Mutations in an antibody Fv directed at the UPF0235 protein ENL64_08890

Target, from an Anaerolineae bacterium: MKTLNWVGEDAFPVWVKPRAGRDQVIGLREGALHVALKSPPVEGRANEALLRFLAEVLEVRPGQVALVSGERSRHKVVRISGLAPEELRRRLEAVLRQVGGGEERHV

Starting heavy and light variable domains: VH: QVQLVESGGGVVQPGRSLRLSCAASGFTFDDYSMHWVRQTTGKGLEWVAIITWGGSVEYYADSVKGRLTISRDNSKNTLYLQMNSLRVEDTALYYCARQGFDSSYDLIGLDIWGQGTMVTVSS VL: DIQMTQSPSTLSASVGDRVTITCRASQSVGDYLAWYQQKPGKAPNLLIYKASSLHSGVPSRFSGSGSGTEFTLTISSLQPDDFATYYCQQRYFTRTFGQGTRVEIK

Predicted structure:
Amino acid sequence: MKTLNWVGEDAFPVWVKPRAGRDQVIGLREGALHVALKSPPVEGRANEALLRFLAEVLEVRPGQVALVSGERSRHKVVRISGLAPEELRRRLEAVLRQVGGGEERHV
Amino acid sequence: QVQLVESGGGVVQPGRSLRLSCAASGFTFDDYSMHWVRQTTGKGLEWVAIITWGGSVEYYADSVKGRLTISRDNSKNTLYLQMNSLRVEDTALYYCARQGFDSSYDLIGLDIWGQGTMVTVSS
Amino acid sequence: DIQMTQSPSTLSASVGDRVTITCRASQSVGDYLAWYQQKPGKAPNLLIYKASSLHSGVPSRFSGSGSGTEFTLTISSLQPDDFATYYCQQRYFTRTFGQGTRVEIK
Repeated sequence: MKTLNWVGEDAFPVWVKPRAGRDQVIGLREGALHVALKSPPVEGRANEALLRFLAEVLEVRPGQVALVSGERSRHKVVRISGLAPEELRRRLEAVLRQVGGGEERHV
Repeated sequence: QVQLVESGGGVVQPGRSLRLSCAASGFTFDDYSMHWVRQTTGKGLEWVAIITWGGSVEYYADSVKGRLTISRDNSKNTLYLQMNSLRVEDTALYYCARQGFDSSYDLIGLDIWGQGTMVTVSS
Repeated sequence: DIQMTQSPSTLSASVGDRVTITCRASQSVGDYLAWYQQKPGKAPNLLIYKASSLHSGVPSRFSGSGSGTEFTLTISSLQPDDFATYYCQQRYFTRTFGQGTRVEIK
């Protein structure tokens, strides 16, 4: 089973696939959360879109999601504040089960 | 007054479509994730779908995936449920409900409900 | 999906009685469990969230306990206003309600 390569208790790597047809979690890729975004890959607006999307995915507020590294890279690290570490892990597990165990909705 | 009002229910034949609406007032709509929940007299409450506060993420019950679509228009303070390929089993009173959170932003249950709109699917 | 099974389906009790309703999950849901009260012809009302946290405005005679797969709603001293149907709901993976428990005052 693939696992997420946690950075400490509250941060994890993200791989961004830009210019997608919709924002969505694709799954895990090489220990990172694989995320598709509609946004182009190269500007601060794309990072803001990522952080807001992850806030919605994890059911936290936008201010609880911060970019730790990878500002100009598709390989990013994000931190989630305000959740206990086990709570964060349970929410991510639920998201990944939805992707792996269910159908993607179609546009 | 915090209020949710559903509309758009009715009687339809199997295989047809309906669109439900839920008008929100008295609170900042785009702060809250929203749900549809349905109820039958024999089976009680059944969760249908959630859409997150920004509208980017949707989850569905297995029984409705691919047929029902939740959406929202935050500029109109309105939640929607598009219901396609309706079946007799979709007959229910449909509620919209607000996902509450406490002062620490921990998620709580569904703290505000509408009164529901009735959908009857029969031939 | 995670199945939620309540027991009993119906109970009769007198004013002043201690009432206990149980809810069992087909797999662990941690503490992601809420309780709702619904009176005839009305929408449900939230009572308990996170298994044991009392929602604002709910009387202190209501309490919740449990984690994992087994949960309990307790009414310490039943009042006439507590005649209703009670539902548990998990939100660990998707959302699933129990089938309901109808409390009849006798």

The site is largely helical and highly charged. Heavy CDR-H2 gathers around target Glu56, heavy CDR-H3 lies against target Glu59 and Arg61, and the light chain meets the stretch from target Glu87 to Arg97. Each chain is numbered sequentially, without an antibody numbering scheme. All structures and outcomes here are model predictions, and none has been tested by experiment.

If heavy Trp53→Tyr were made in CDR-H2, binding would probably improve. The tryptophan rests against target Arg52, Ala55, Glu56 and Pro62, whereas the tyrosine keeps Glu56 and hydrogen-bonds to the backbone of target Val60. That bond may be worth more than the broader ring. This variant becomes the running best.

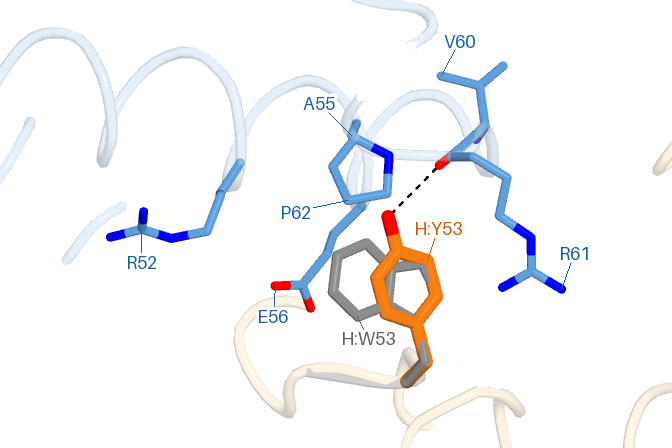
Heavy Trp53→Tyr near target Glu56, Val60 and Pro62, with the old side chain gray, the new one orange and target residues blue. The close-ups each come from a single predicted structure, whose polar contacts are dashed; only those that persist from model to model count as bonds in the text.

Heavy Val57→Ala in CDR-H2 with light Tyr92→Phe in CDR-L3 is predicted to disfavor binding strongly. The valine had packed against target Glu56 and Val57, and the tyrosine against target Arg90. No reliable complex emerges afterward, so neither mutation can be blamed alone, and both are dropped.

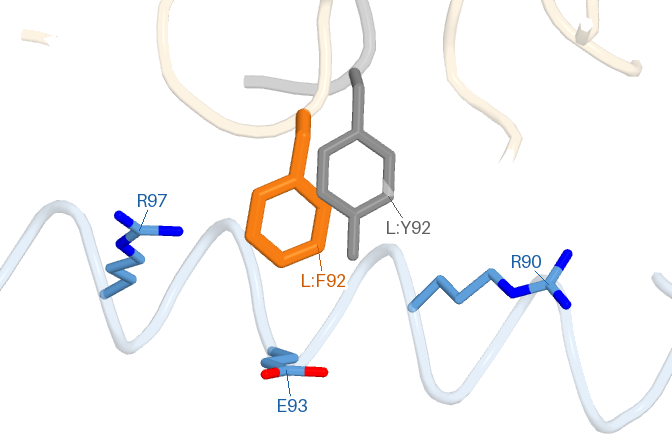
Light Tyr92→Phe near target Arg90, Glu93 and Arg97.

Consider light Tyr32→Ser in CDR-L1. Predicted affinity stays level with the running best. A hydrogen bond to target Arg90 replaces one to Glu87 and the ring's packing against both, suggesting that an aromatic group is dispensable here. The tyrosine stays.

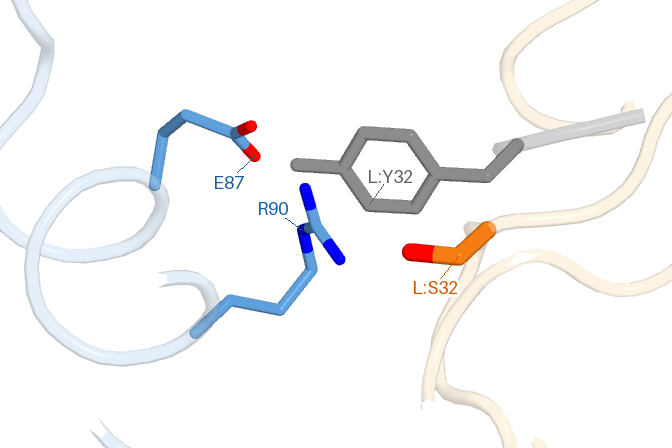
Light Tyr32→Ser near target Glu87 and Arg90.

Were heavy Val57→Leu made alone, binding would probably be severely compromised. The valine's fit against target Glu56 and Val57 gives way to an unreliable complex. As the variant containing alanine also fared badly, the space may call for valine's particular size and branching. Valine is retained.

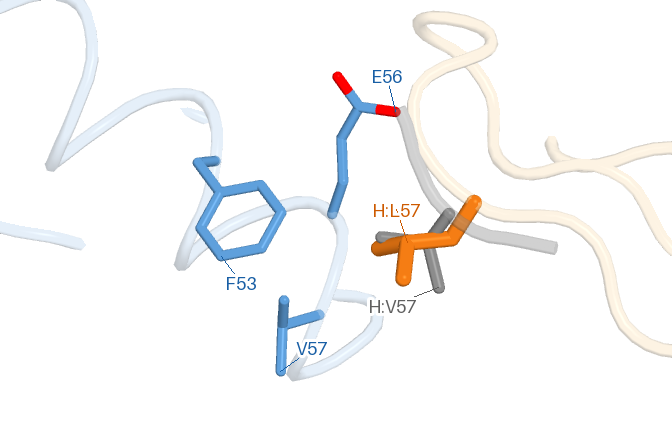
Heavy Val57→Leu near target Phe53, Glu56 and Val57.

Heavy Ser56→Arg in CDR-H2 favors binding in the model. The serine touches target Phe53 and hydrogen-bonds to Glu56 through side chain and backbone. Arginine keeps the backbone bond, forms a salt bridge with Glu56, and packs against it and target Arg52. These gains apparently outweigh repulsion from Arg52, and the mutation joins the running best.

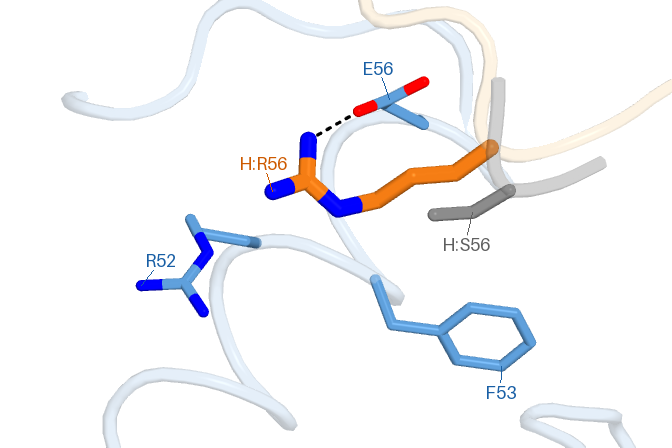
Heavy Ser56→Arg near target Arg52, Phe53 and Glu56.

Consider heavy Tyr59→Lys in CDR-H2 with light Arg91→Lys in CDR-L3. Computed affinity is essentially unchanged. Heavy Lys59 lies against target Gln98 as the tyrosine did, while light Lys91 keeps the backbone hydrogen bond to target Arg90 without the close approach of like charges. Neither is adopted.

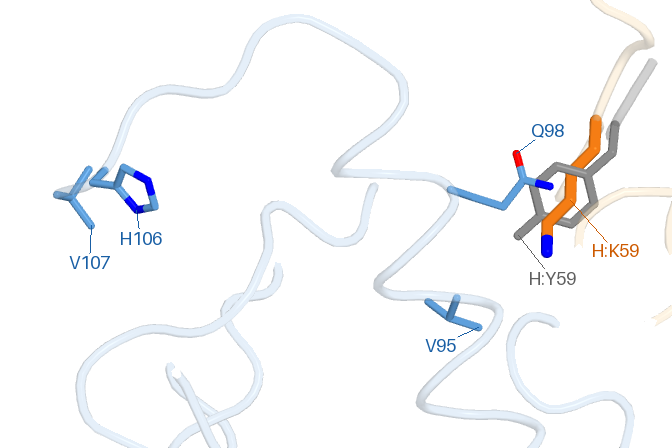
Heavy Tyr59→Lys near target Val95 and Gln98.

If heavy Thr52→Asn in CDR-H2 and light Phe93→Gln in CDR-L3 were made together, binding would probably suffer greatly. The threonine hydrogen-bonds to and packs against target Glu56, and the phenylalanine covers target Arg97 and Gln98. The variant cannot be placed with confidence, leaving the cause unresolved, and is discarded.

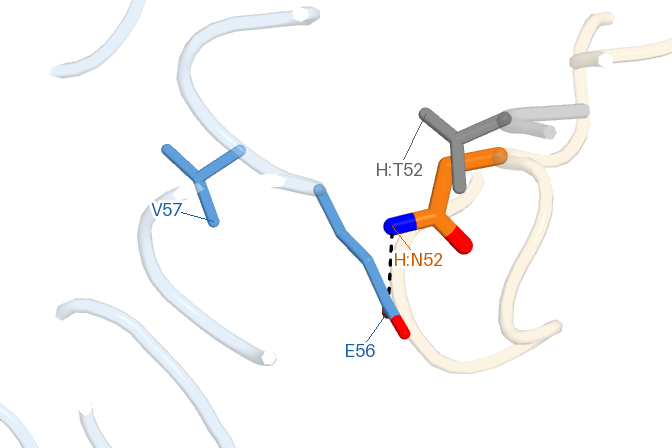
Heavy Thr52→Asn near target Glu56 and Val57.

Heavy Ser104→Gln in CDR-H3 has a neutral predicted influence on binding. Serine only grazes target Gly82 and Leu83, and the longer glutamine only Gly82, as befits a position at the margin. Serine remains.

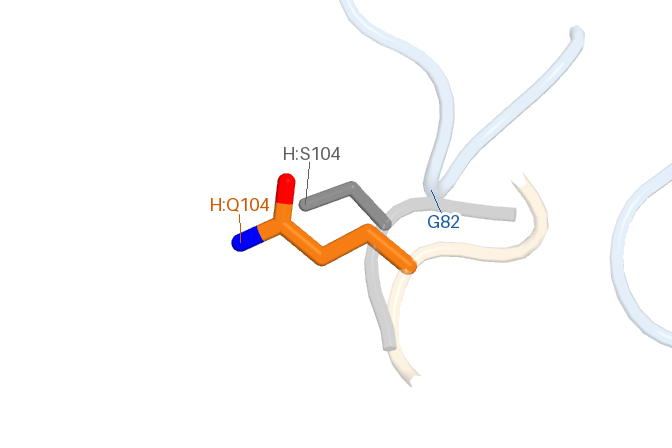
Heavy Ser104→Gln near target Gly82.

Consider heavy Tyr105→Arg in CDR-H3 with light Tyr32→Glu. Predicted affinity rises greatly, and both enter the running best. Heavy Arg105 keeps the backbone hydrogen bond to target Arg91, but trades packing against target Arg61 and Gln64 for a like charge near Arg61. Light Glu32 loses the hydrogen bond to target Glu87 and only brushes Arg90.

These local changes do not explain the gain, which may reflect a resettled interface. Light Lys50 now forms a salt bridge with target Glu87, albeit near Arg90, and light Tyr92 leaves Arg90 to make a backbone hydrogen bond with target Arg97. Backbone bonds from heavy Asp31 to target Arg61 and from light Arg91 to target Arg90 disappear. Neither mutation can be credited separately.

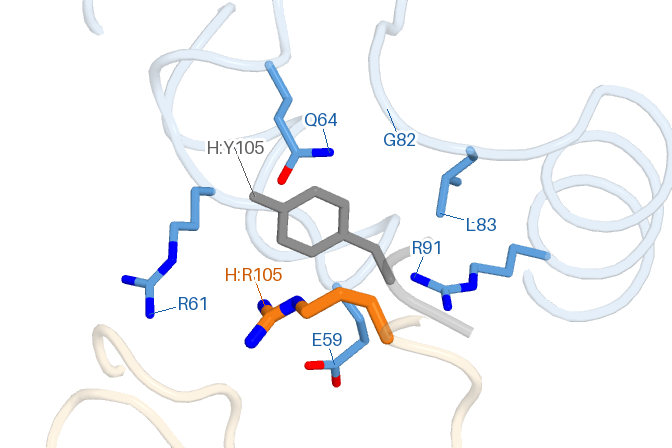
Heavy Tyr105→Arg near target Arg61, Gln64 and Arg91.

With heavy Asp106→Thr in CDR-H3, binding would probably be unaffected. Threonine removes a negative charge beside target Glu87 and makes only faint contact with it and target Arg91, but light Lys50 loses its salt bridge to Glu87. The effects may cancel, and aspartate stays.

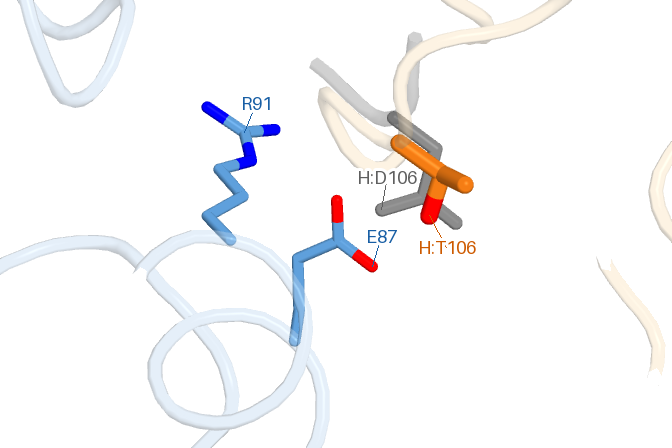
Heavy Asp106→Thr near target Glu87 and Arg91.

Light Tyr92→Met strongly disfavors binding in the model. Tyrosine packs against target Arg97 and bonds to it through the backbone; methionine merely skims target Ala94, and light Phe93 loses contact with target Gly101. The tyrosine side chain plausibly holds CDR-L3 in place, which would also fit the poor variant containing Phe92. It is retained.

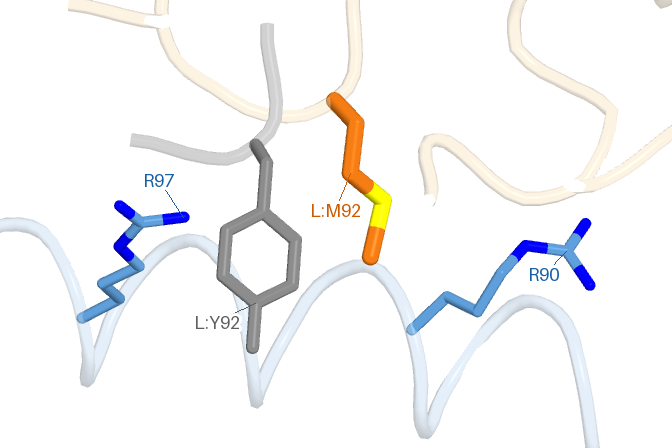
Light Tyr92→Met near target Arg90 and Arg97.

Consider heavy Gln99→Arg in CDR-H3. Expected affinity is neither raised nor lowered. The glutamine has no stable partner, whereas arginine forms a salt bridge with target Glu59, which heavy Tyr53 now also touches. Light Lys50, however, loses both its bridge to target Glu87 and its proximity to Arg90. With no net gain, the mutation is set aside.

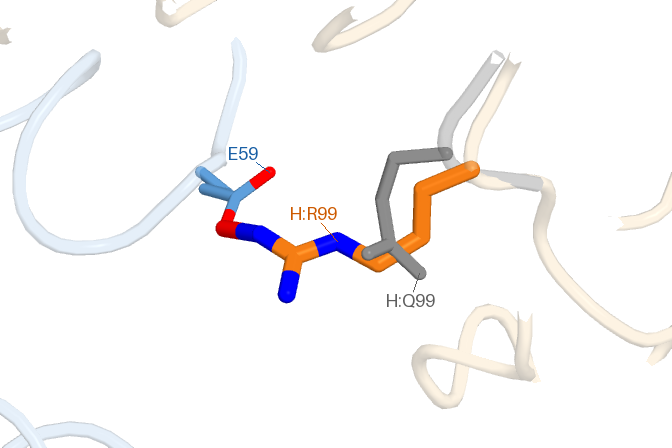
Heavy Gln99→Arg near target Glu59.

If light Thr94→Asn were made in CDR-L3, binding would probably change little. A glancing contact with target Gln98 becomes a hydrogen bond, which may do no more than replace one with water. Threonine is kept.

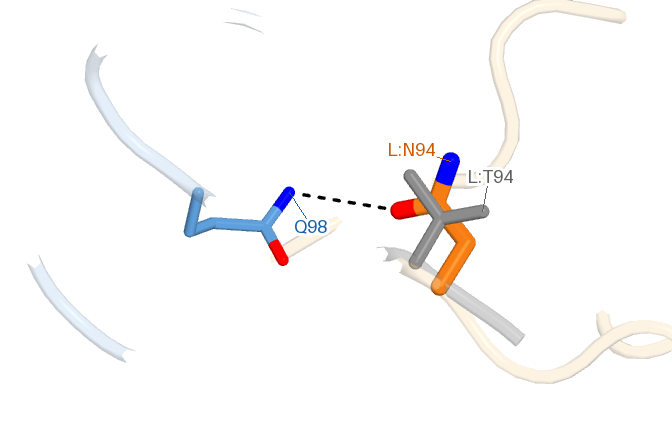
Light Thr94→Asn near target Gln98.

Heavy Asp31→Glu in CDR-H1 is predicted to be neutral for binding. Aspartate forms a salt bridge with target Arg61 in the running best, while the longer glutamate finds no lasting contact. The bridge evidently adds little, though aspartate stays.

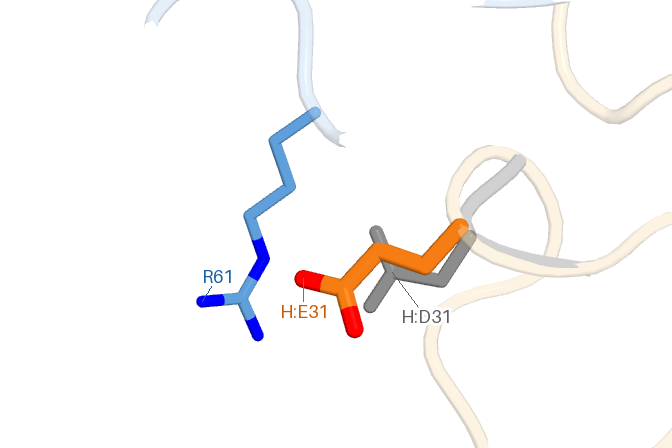
Heavy Asp31→Glu near target Arg61.

Consider heavy Asp106→Thr with light Phe93→Lys. Modelled affinity holds about steady, and neither is adopted. Threonine packs against target Glu87 in place of the repelling aspartate, while lysine exchanges the ring's contacts with target Arg97, Gln98 and Gly101 for a faint one with Arg97. Heavy Leu107 gains a backbone hydrogen bond to Glu87, heavy Tyr53 reaches target Glu59, and light Lys50 moves from its Glu87 bridge to rest on target Arg90. The ring appears replaceable, at least in this setting.

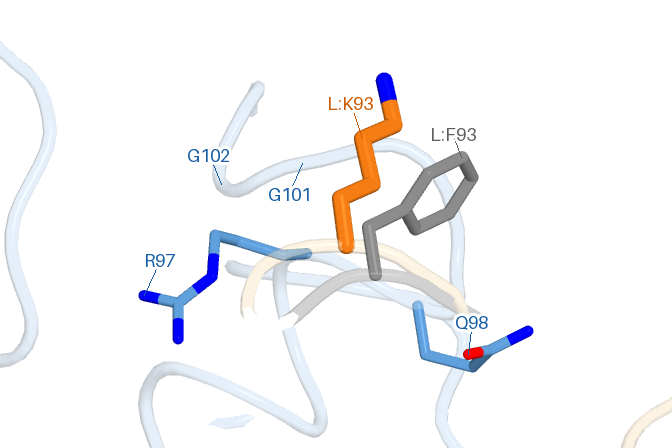
Light Phe93→Lys near target Arg97, Gln98 and Gly101.

Were heavy Tyr59→Asn made, binding would probably be much the same. Asparagine still meets target Gln98, although heavy Val57 loses its contact with target Glu56. Together with the earlier lysine, this suggests a permissive position. Tyrosine remains.

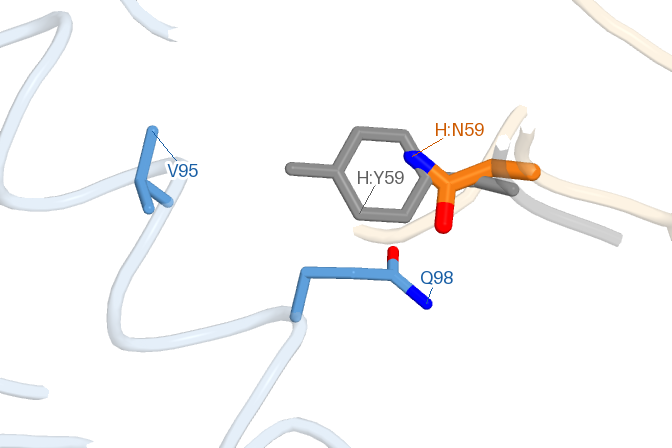
Heavy Tyr59→Asn near target Val95 and Gln98.

Heavy Thr52→Ser with heavy Asp106→Thr has a neutral computed influence on binding. Serine preserves the hydrogen bond and packing with target Glu56, so a small hydroxyl side chain seems sufficient. Thr106 again sheds the charge beside target Glu87, barely reaching it or target Arg91; light Lys50 loses its bridge, and light Glu32 settles against target Arg90. The running best is unchanged.

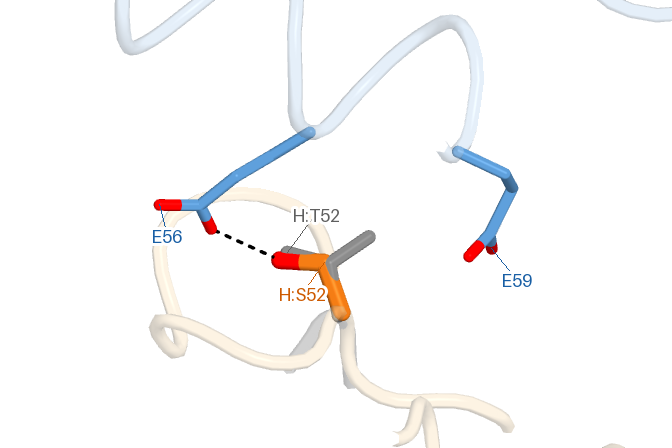
Heavy Thr52→Ser near target Glu56 and Glu59.

The best design overall carries heavy Trp53→Tyr, Ser56→Arg and Tyr105→Arg with light Tyr32→Glu. It is predicted to bind far better than the starting Fv, with a confidently modelled interface.

Final sequences: VH: QVQLVESGGGVVQPGRSLRLSCAASGFTFDDYSMHWVRQTTGKGLEWVAIITYGGRVEYYADSVKGRLTISRDNSKNTLYLQMNSLRVEDTALYYCARQGFDSSRDLIGLDIWGQGTMVTVSS VL: DIQMTQSPSTLSASVGDRVTITCRASQSVGDELAWYQQKPGKAPNLLIYKASSLHSGVPSRFSGSGSGTEFTLTISSLQPDDFATYYCQQRYFTRTFGQGTRVEIK

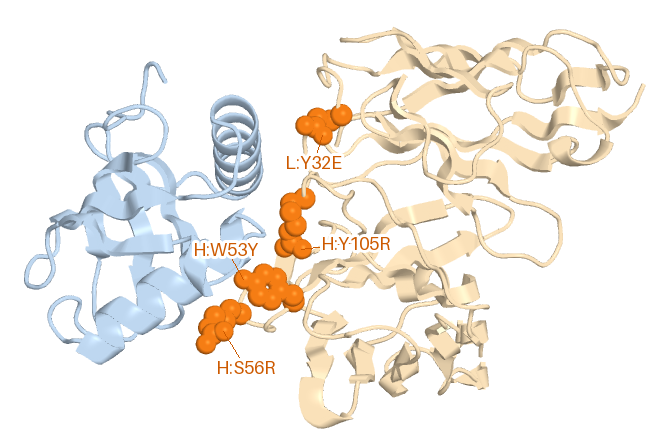
The final complex, with the target pale blue, the binder pale orange and side chains that differ from the start as orange spheres.

The predictions favor, above all, a CDR-H2 built around target Glu56. This means threonine or serine at heavy 52, backbone hydrogen bonds from heavy Gly54 and Gly55, arginine at heavy 56 for a salt bridge, and valine at heavy 57 against target Phe53, Glu56 and Val57. Tyrosine at heavy 53 extends the bonding to the backbone of target Val60. A second anchor is light Tyr92 against target Arg97, and heavy Arg105 and light Glu32 are favored as a pair.

Heavy 31, 59, 99, 104 and 106 and light 93 and 94 each tolerate some change, and an extra polar contact or one less repulsion there brings no clear predicted benefit. The changes to avoid are leucine at heavy 57, methionine at light 92, and two combinations: heavy Ala57 with light Phe92, and heavy Asn52 with light Gln93.